# Substitutions in a minibinder against Rhodospirillales glutaredoxin

The target is glutaredoxin from Rhodospirillales.

Target sequence: MKVEIYTKETCMFCHKAKAWFAEHNIPYEEKDVGTTAAFSAMQERVPGAKTVPQILIDGHVIGGWDNLSAYAEPILKKLRTAYPA

Starting minibinder sequence: SRSPAERFAALFRRALRRARARGRTDFSARDERELRRFMRRHPRAPSRLIIRLSRRGDTPALLALLRLRIAQLPGASPRTVENAARAMVRLLRQ

Folding the sequences together gives this model.
Amino acid sequence: MKVEIYTKETCMFCHKAKAWFAEHNIPYEEKDVGTTAAFSAMQERVPGAKTVPQILIDGHVIGGWDNLSAYAEPILKKLRTAYPA
Amino acid sequence: SRSPAERFAALFRRALRRARARGRTDFSARDERELRRFMRRHPRAPSRLIIRLSRRGDTPALLALLRLRIAQLPGASPRTVENAARAMVRLLRQ
């Protein structure tokens, strides 16, 4: 089960998302979108994305911090099938 | 006395039953307002129902609940709500 997060350095909600995964000992791959080319690559993967973070789990687009926090319990339960506490 | 999670599940089932009786997959305006108000007061109440519906494979009910909750998030649009709800179903079903 693979977690990917598109981020920028100066992004508070990106730090919140990363902190949430780290707090729960869930590994994630961070993908910086600090260049125009990198941002465009994110938009190919997540059509219509205009902001970071963008969180993907096994390629499924979860959305940003608001989505992650809204579904934290079901998402964490699913992640625990691959990453026991 | 019933927990907020149990009370939410009962409200949701009644709302879904009414929608289905009308041949629809969306809630009435009144039922939607009641469910949204409950979720604002008890943000974690839907979580157990989400998990239960996923385990049972009740995808229509799961999508209905996820659409309702995602629509309350900042910047939600009909397209982004539908895309996010379907992605969550795919994740939870795998």

All the structures and binding outcomes here are computed predictions, and none has been measured.

## Trial 1: L91Q

Binder L91, in helix 5, rests against the target's I57, H60 and K78. Replacing it with glutamine is predicted to diminish binding sharply, so the starting design remains the parent, the design on which new substitutions are made.

The variant cannot be placed on the target with confidence. A polar amide is probably a poor match for I57 and the hydrocarbon part of K78.

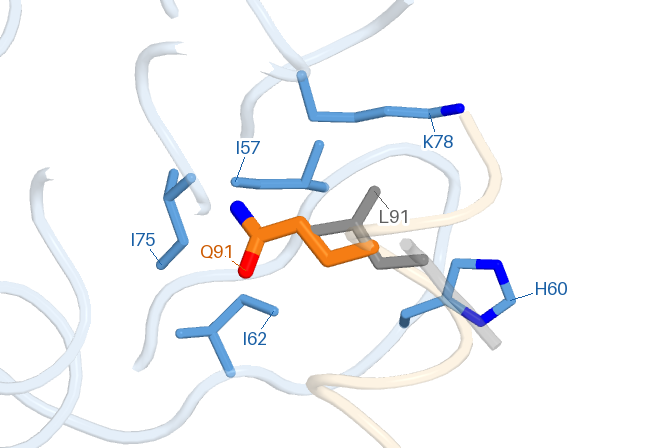
L91Q laid onto the parent's pose, with the old side chain in gray, the new one in orange, and target residues including I57, H60 and K78 in blue. These views use one predicted model apiece and draw its polar contacts as dashes; the text counts only contacts that most of the models share.

## Trial 2: M88D

This substitution puts aspartate in place of M88, a helix 5 residue nestled against the target's I62, Y71 and I75. The variant is expected to be a much weaker binder and is dropped.

No reliable complex emerges. The likely problem is the cost of stripping water from a short, charged side chain to bury it among hydrophobic residues.

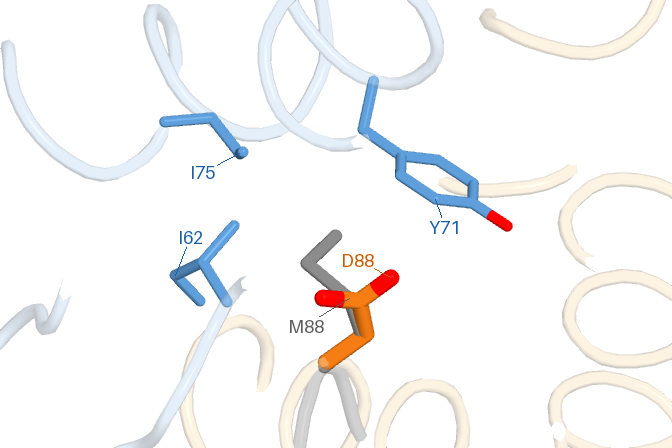
M88D overlaid on the parent's pose, with target I62, Y71 and I75.

## Trial 3: L91R

Arginine replaces the helix 5 leucine that contacts target I57, H60 and K78. It comes out far behind in the prediction, and the parent stays.

The binding mode is again uncertain. Arginine has a hydrocarbon stem, but its length and charged tip presumably fit badly where leucine sits.

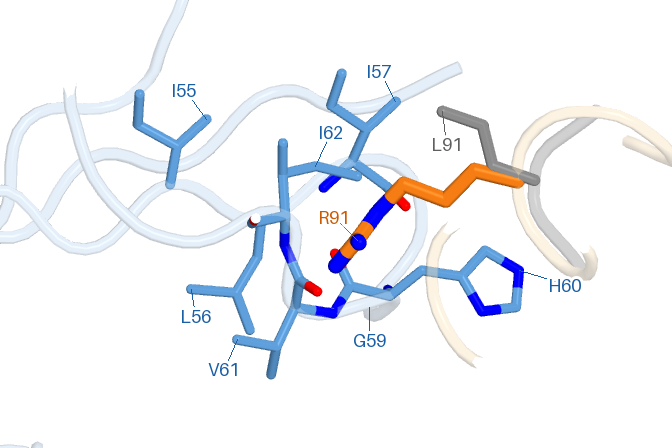
L91R superimposed on the parent's pose, near target residues including I57, H60 and I62.

## Trial 4: L91F

The same leucine, next to target I57, H60 and K78, becomes phenylalanine. The substitution is predicted to be damaging and is not kept.

The ring retains those partners and also reaches target I62 and I75. Elsewhere, binder R69 loses its contact and hydrogen bond with target A70, and binder R90 leaves target H60. Accommodating the larger side chain may disturb the rest of the interface.

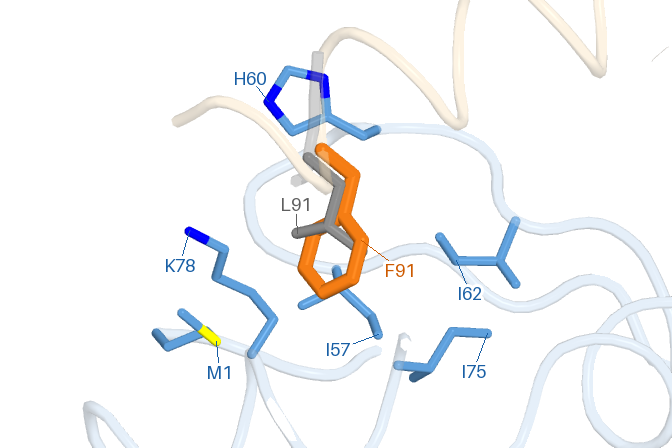
L91F among target residues including I57, H60, I62, I75 and K78.

## Trial 5: L91Y

Tyrosine takes the place of L91 beside the target's I57, H60 and K78. A far weaker binder is expected, so leucine stays.

The prediction gives no dependable placement. Tyrosine may combine the bulk of phenylalanine with the penalty for burying a polar group.

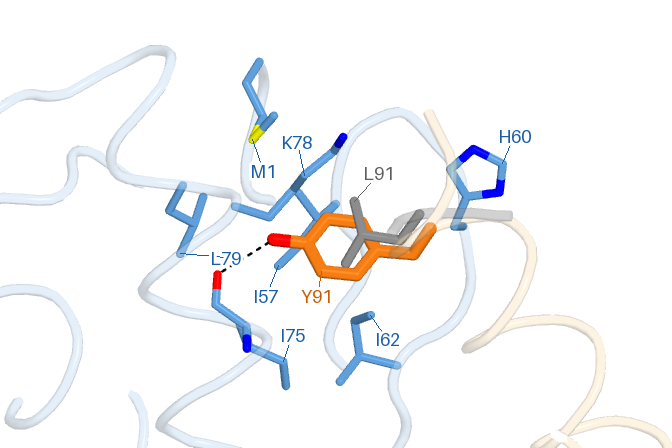
L91Y with target residues including I57, H60, I75, K78 and L79.

## Trial 6: L73K

L73 lies in the binder loop after helix 4, touching target D66, N67 and A70. Lysine here is predicted to diminish binding, and the parent is unchanged.

K73 only grazes target D66, and the neighboring binder P74 loses its contact with that residue. No salt bridge appears despite the opposite charges, so leucine's packing seems to be given up for little return.

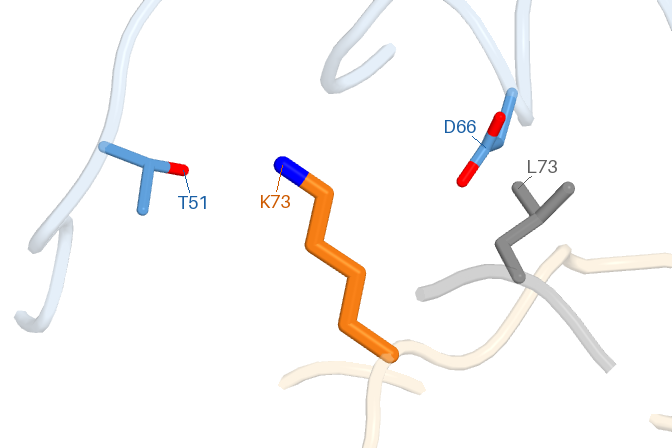
L73K with target T51 and D66, the old binder laid onto the new pose.

## Trial 7: L11R, R36Q and R69Q

Binder L11 in helix 1 and R36 in helix 2 have no consistent contact with the target. R69, in helix 4, lies against target A70 and Y71 and hydrogen-bonds to the A70 backbone. Together, L11R, R36Q and R69Q are predicted to boost binding, and this variant becomes the parent.

Q69 keeps both interactions with A70 but lets go of Y71, while R11 and Q36 stay out of the interface. Target Y71 also loses its contact with binder I50 and its hydrogen bond to the backbone of binder L66. These contacts do not explain the gain, and no single substitution can be credited.

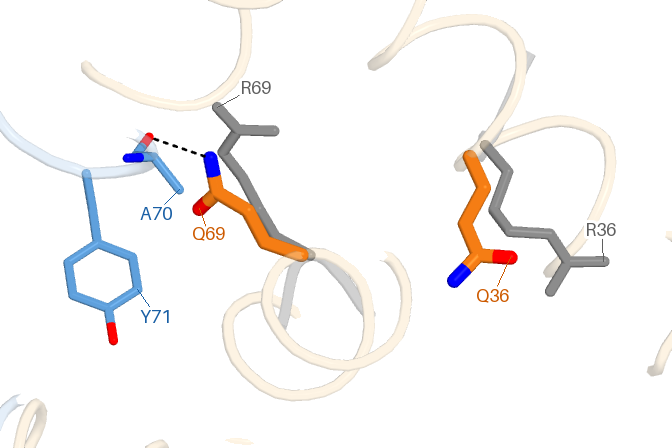
R69Q and R36Q, shown with target A70 and Y71.

## Trial 8: A87Y

A87, in helix 5, only brushes the target's H60 and V61. With tyrosine there, the design comes out behind in the prediction and is set aside.

Y87 contacts target I57, H60 and I62 and hydrogen-bonds to the I57 backbone, but the binder shifts. Although some other contacts form, binder S47, I50 and I51 separate from target E73, P74 and K77, respectively. The ring may act as a wedge, moving helix 3 out of position.

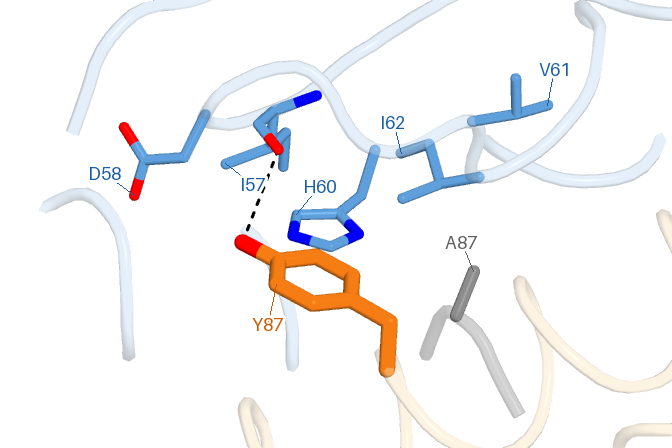
A87Y beside target I57, D58, H60, V61 and I62.

## Trial 9: P74F, R90Q and L91F

P74F changes a binder loop residue that touches target D66. In helix 5, R90Q changes a partner of target H60, and L91F a partner of target I57, H60 and K78. The combination is predicted to be highly damaging and is discarded.

F74 now meets target N67, Q90 hardly reaches H60, and F91 again adds I62 and I75. Binder Q69 loses its hydrogen bond, and binder R55 approaches the similarly charged target K77. L91F was unfavorable alone and plausibly contributes, but the effects cannot be separated.

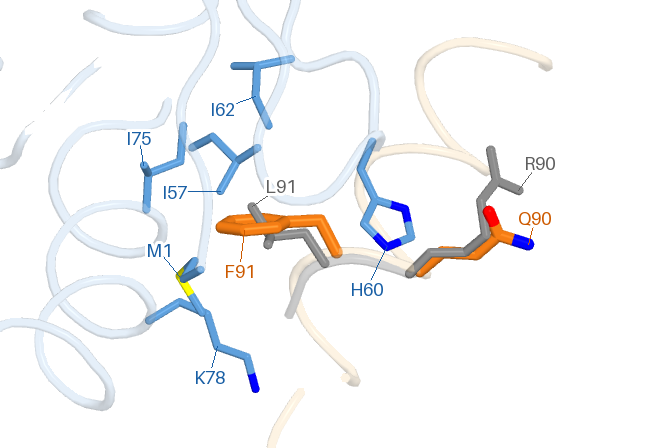
L91F and R90Q with target residues including I57, H60 and K78.

## Trial 10: Q69E

Glutamate replaces Q69, the helix 4 residue that contacts target A70 and hydrogen-bonds to its backbone. The substitution is predicted to be tolerated, with no clear change, and the parent keeps Q69.

E69 makes only glancing contact with target A70 and Y71. That suggests the hydrogen bond adds little, perhaps because water can easily replace it.

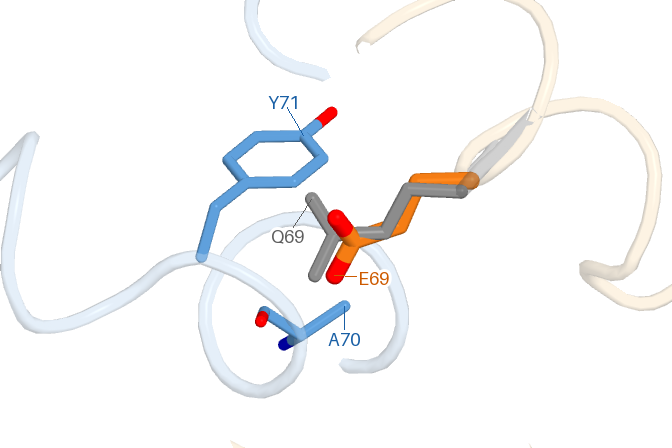
Q69E next to target A70 and Y71.

## Trial 11: S47G, I51V and A87R

In helix 3, S47 touches target E73 and P74, and I51 touches target P74 and K77. In helix 5, A87 skims target H60 and V61. Combining S47G, I51V and A87R is predicted to diminish binding greatly, so none is carried forward.

V51 keeps its partners, while G47 and R87 make only faint contact. Binder R90 and L91 lose target H60 and K78, respectively, and binder R55 nears target K77. Reduced packing, a helix loosened by glycine and charge repulsion could all play a part.

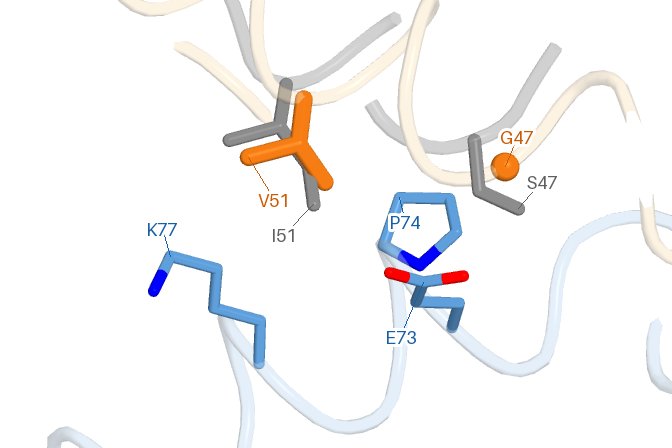
I51V and S47G facing target E73, P74 and K77.

## Trial 12: R93M

R93, at the end of helix 5, has no lasting contact with the target. The methionine variant is expected to be a stronger binder and becomes the parent.

M93 makes no regular contact either, although binder I51 gains one with target E73. Removing a charge from this arginine-rich binder might ease repulsion, but the contacts offer no direct explanation.

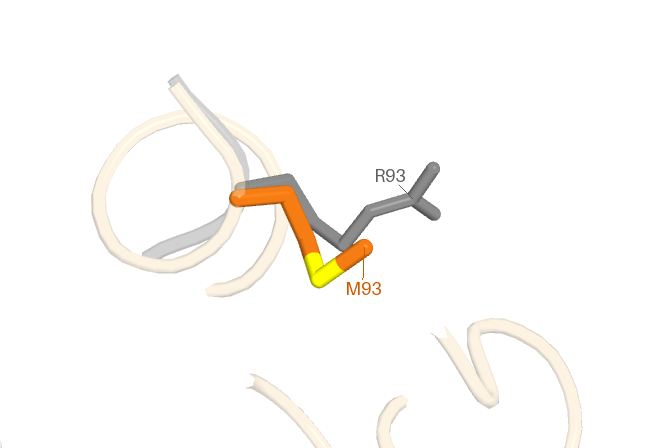
R93M, with no target residue near enough to draw.

## Trial 13: A85S

Serine replaces A85, another helix 5 residue without a steady partner on the target. This comes out ahead in the prediction, and S85 joins the parent.

The serine also stays out of the interface, so the contacts leave the gain unexplained. A subtle effect on how helix 5 sits within the binder is one possibility.

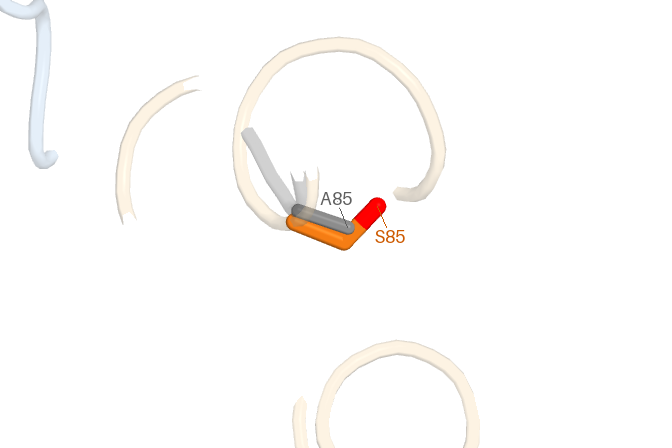
A85S, with no target residue within drawing range.

## Trial 14: I51E, R90E and Q94D

Binder I51 in helix 3 contacts target P74 and K77, and R90 in helix 5 contacts target H60. The C-terminal Q94 hydrogen-bonds to target D58 and H60 through its side chain and to K78 through its backbone. With I51E, R90E and Q94D, the design is expected to be a much weaker binder, and the parent stands.

There is no trustworthy pose to inspect. D94 might be repelled by target D58, and E51 might pack poorly on target P74, but this trial isolates neither effect.

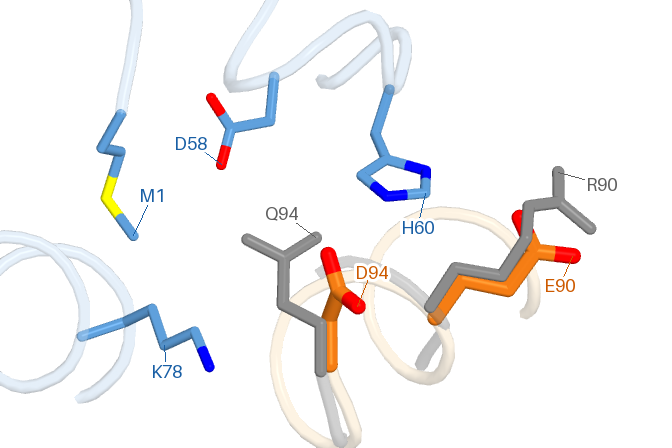
Q94D and R90E with target M1, D58, H60 and K78.

## Trial 15: R79G

R79, in helix 5, lightly touches the target loop residues P47 and G48. Glycine here comes out about level in the prediction and is not adopted.

G79 has no persistent target contact. Since the whole side chain can go, its brush with that loop probably contributes little.

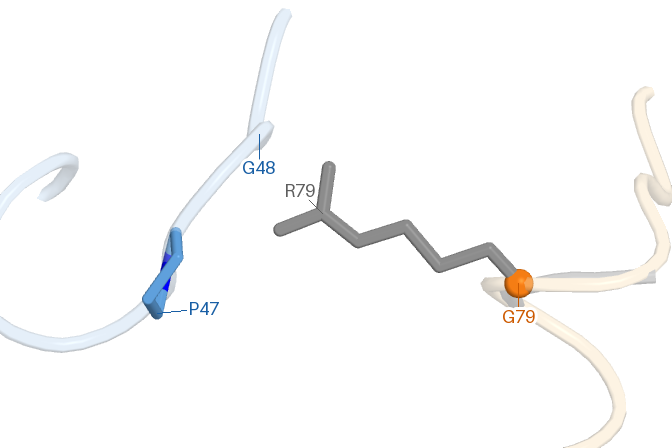
R79G near target P47 and G48.

## Trial 16: Q94L

Leucine replaces the terminal glutamine that hydrogen-bonds to target D58, H60 and K78. The substitution is predicted to be severely damaging, so Q94 stays.

L94 keeps the backbone hydrogen bond to K78 but loses the bonds to D58 and H60, while binder Q69 picks up a contact with target Y71. Leucine is similar in size to glutamine, which points to the missing amide as the likely cause.

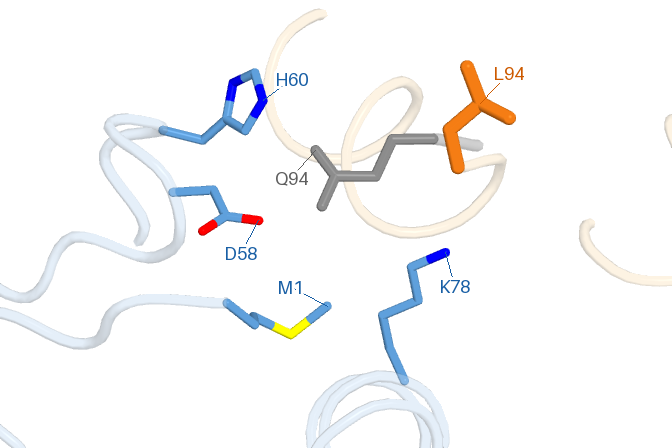
Q94L beside target M1, D58, H60 and K78.

## Trial 17: P43K, L73A and R90W

In the binder's loops, P43 grazes target A70, and L73 rests on target N67 and A70. In helix 5, R90 lies against target H60. The variant carrying P43K, L73A and R90W falls far behind in the prediction and is dropped.

Its position on the target is uncertain. Lost packing at position 73 would agree with the L73K result, though removing a loop proline or adding a bulky tryptophan could also matter.

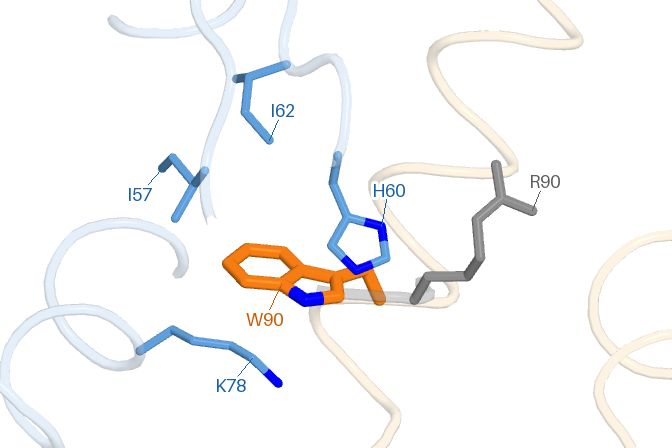
R90W with target I57, H60, I62 and K78.

## Trial 18: L73Y, R90L and L91D

L73Y alters the binder's loop contact with target N67 and A70. In helix 5, R90L alters the contact with target H60, and L91D the contact with target I57, H60 and K78. Together they are predicted to diminish binding steeply, and the parent is retained.

No convincing complex is found. Aspartate at 91 is a natural suspect, given how other polar residues fare there, but its share is unknown.

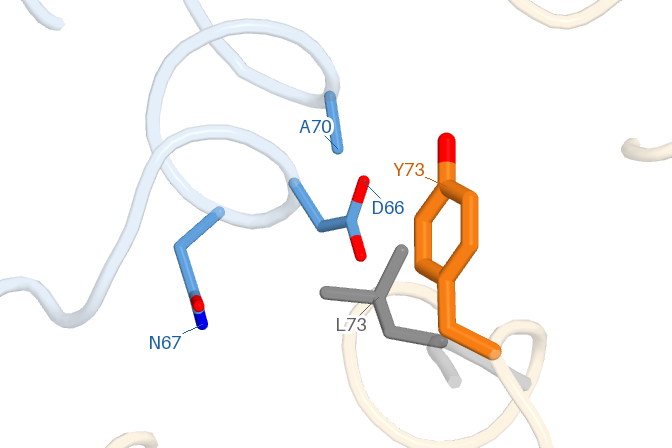
L73Y laid onto the parent's pose, with target D66, N67 and A70.

## The resulting design

The best design is the parent from trial 13, carrying L11R, R36Q, R69Q, A85S and R93M. It is expected to be a much stronger binder than the starting design, and its interface is predicted with confidence.

Final sequence: SRSPAERFAARFRRALRRARARGRTDFSARDERELQRFMRRHPRAPSRLIIRLSRRGDTPALLALLRLQIAQLPGASPRTVENASRAMVRLLMQ

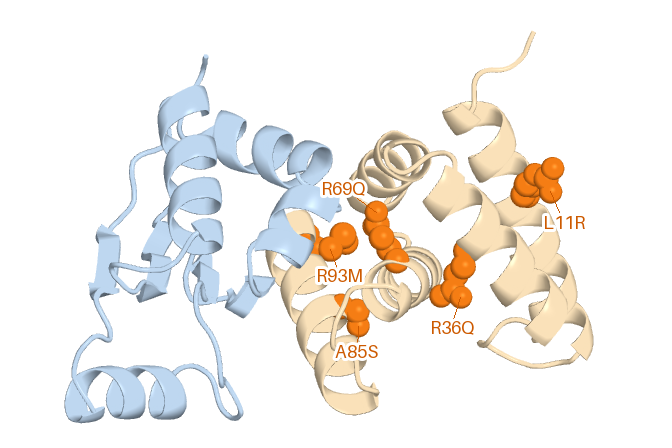
The whole final complex, with the target in pale blue, the binder in pale orange, and side chains that differ from the start as orange spheres.

## What this target wants from a binder

The predictions favor hydrophobic side chains from helix 5 on the target patch formed by I57, I62, Y71 and I75. At binder position 91, leucine is preferred over everything tried: phenylalanine does worse, and glutamine, arginine and tyrosine far worse. At 88, methionine is strongly preferred to aspartate. Beside that patch, target D58 and H60 appear to need a hydrogen-bonding partner, which binder Q94 supplies.

Elsewhere, the predictions favor keeping binder L73 against target N67 and A70, and a small residue at binder position 87. Binder S47, I50 and I51 cover the target helix around P74 and seem worth preserving, although none was changed alone.

Binder positions 69 and 79 look more forgiving, and the predicted gains come mostly with substitutions outside the interface. The models therefore favor holding the central contacts and varying their surroundings, while avoiding charge at 73, 88 or 91, aromatic bulk at 87 or 91, and loss of the amide at 94.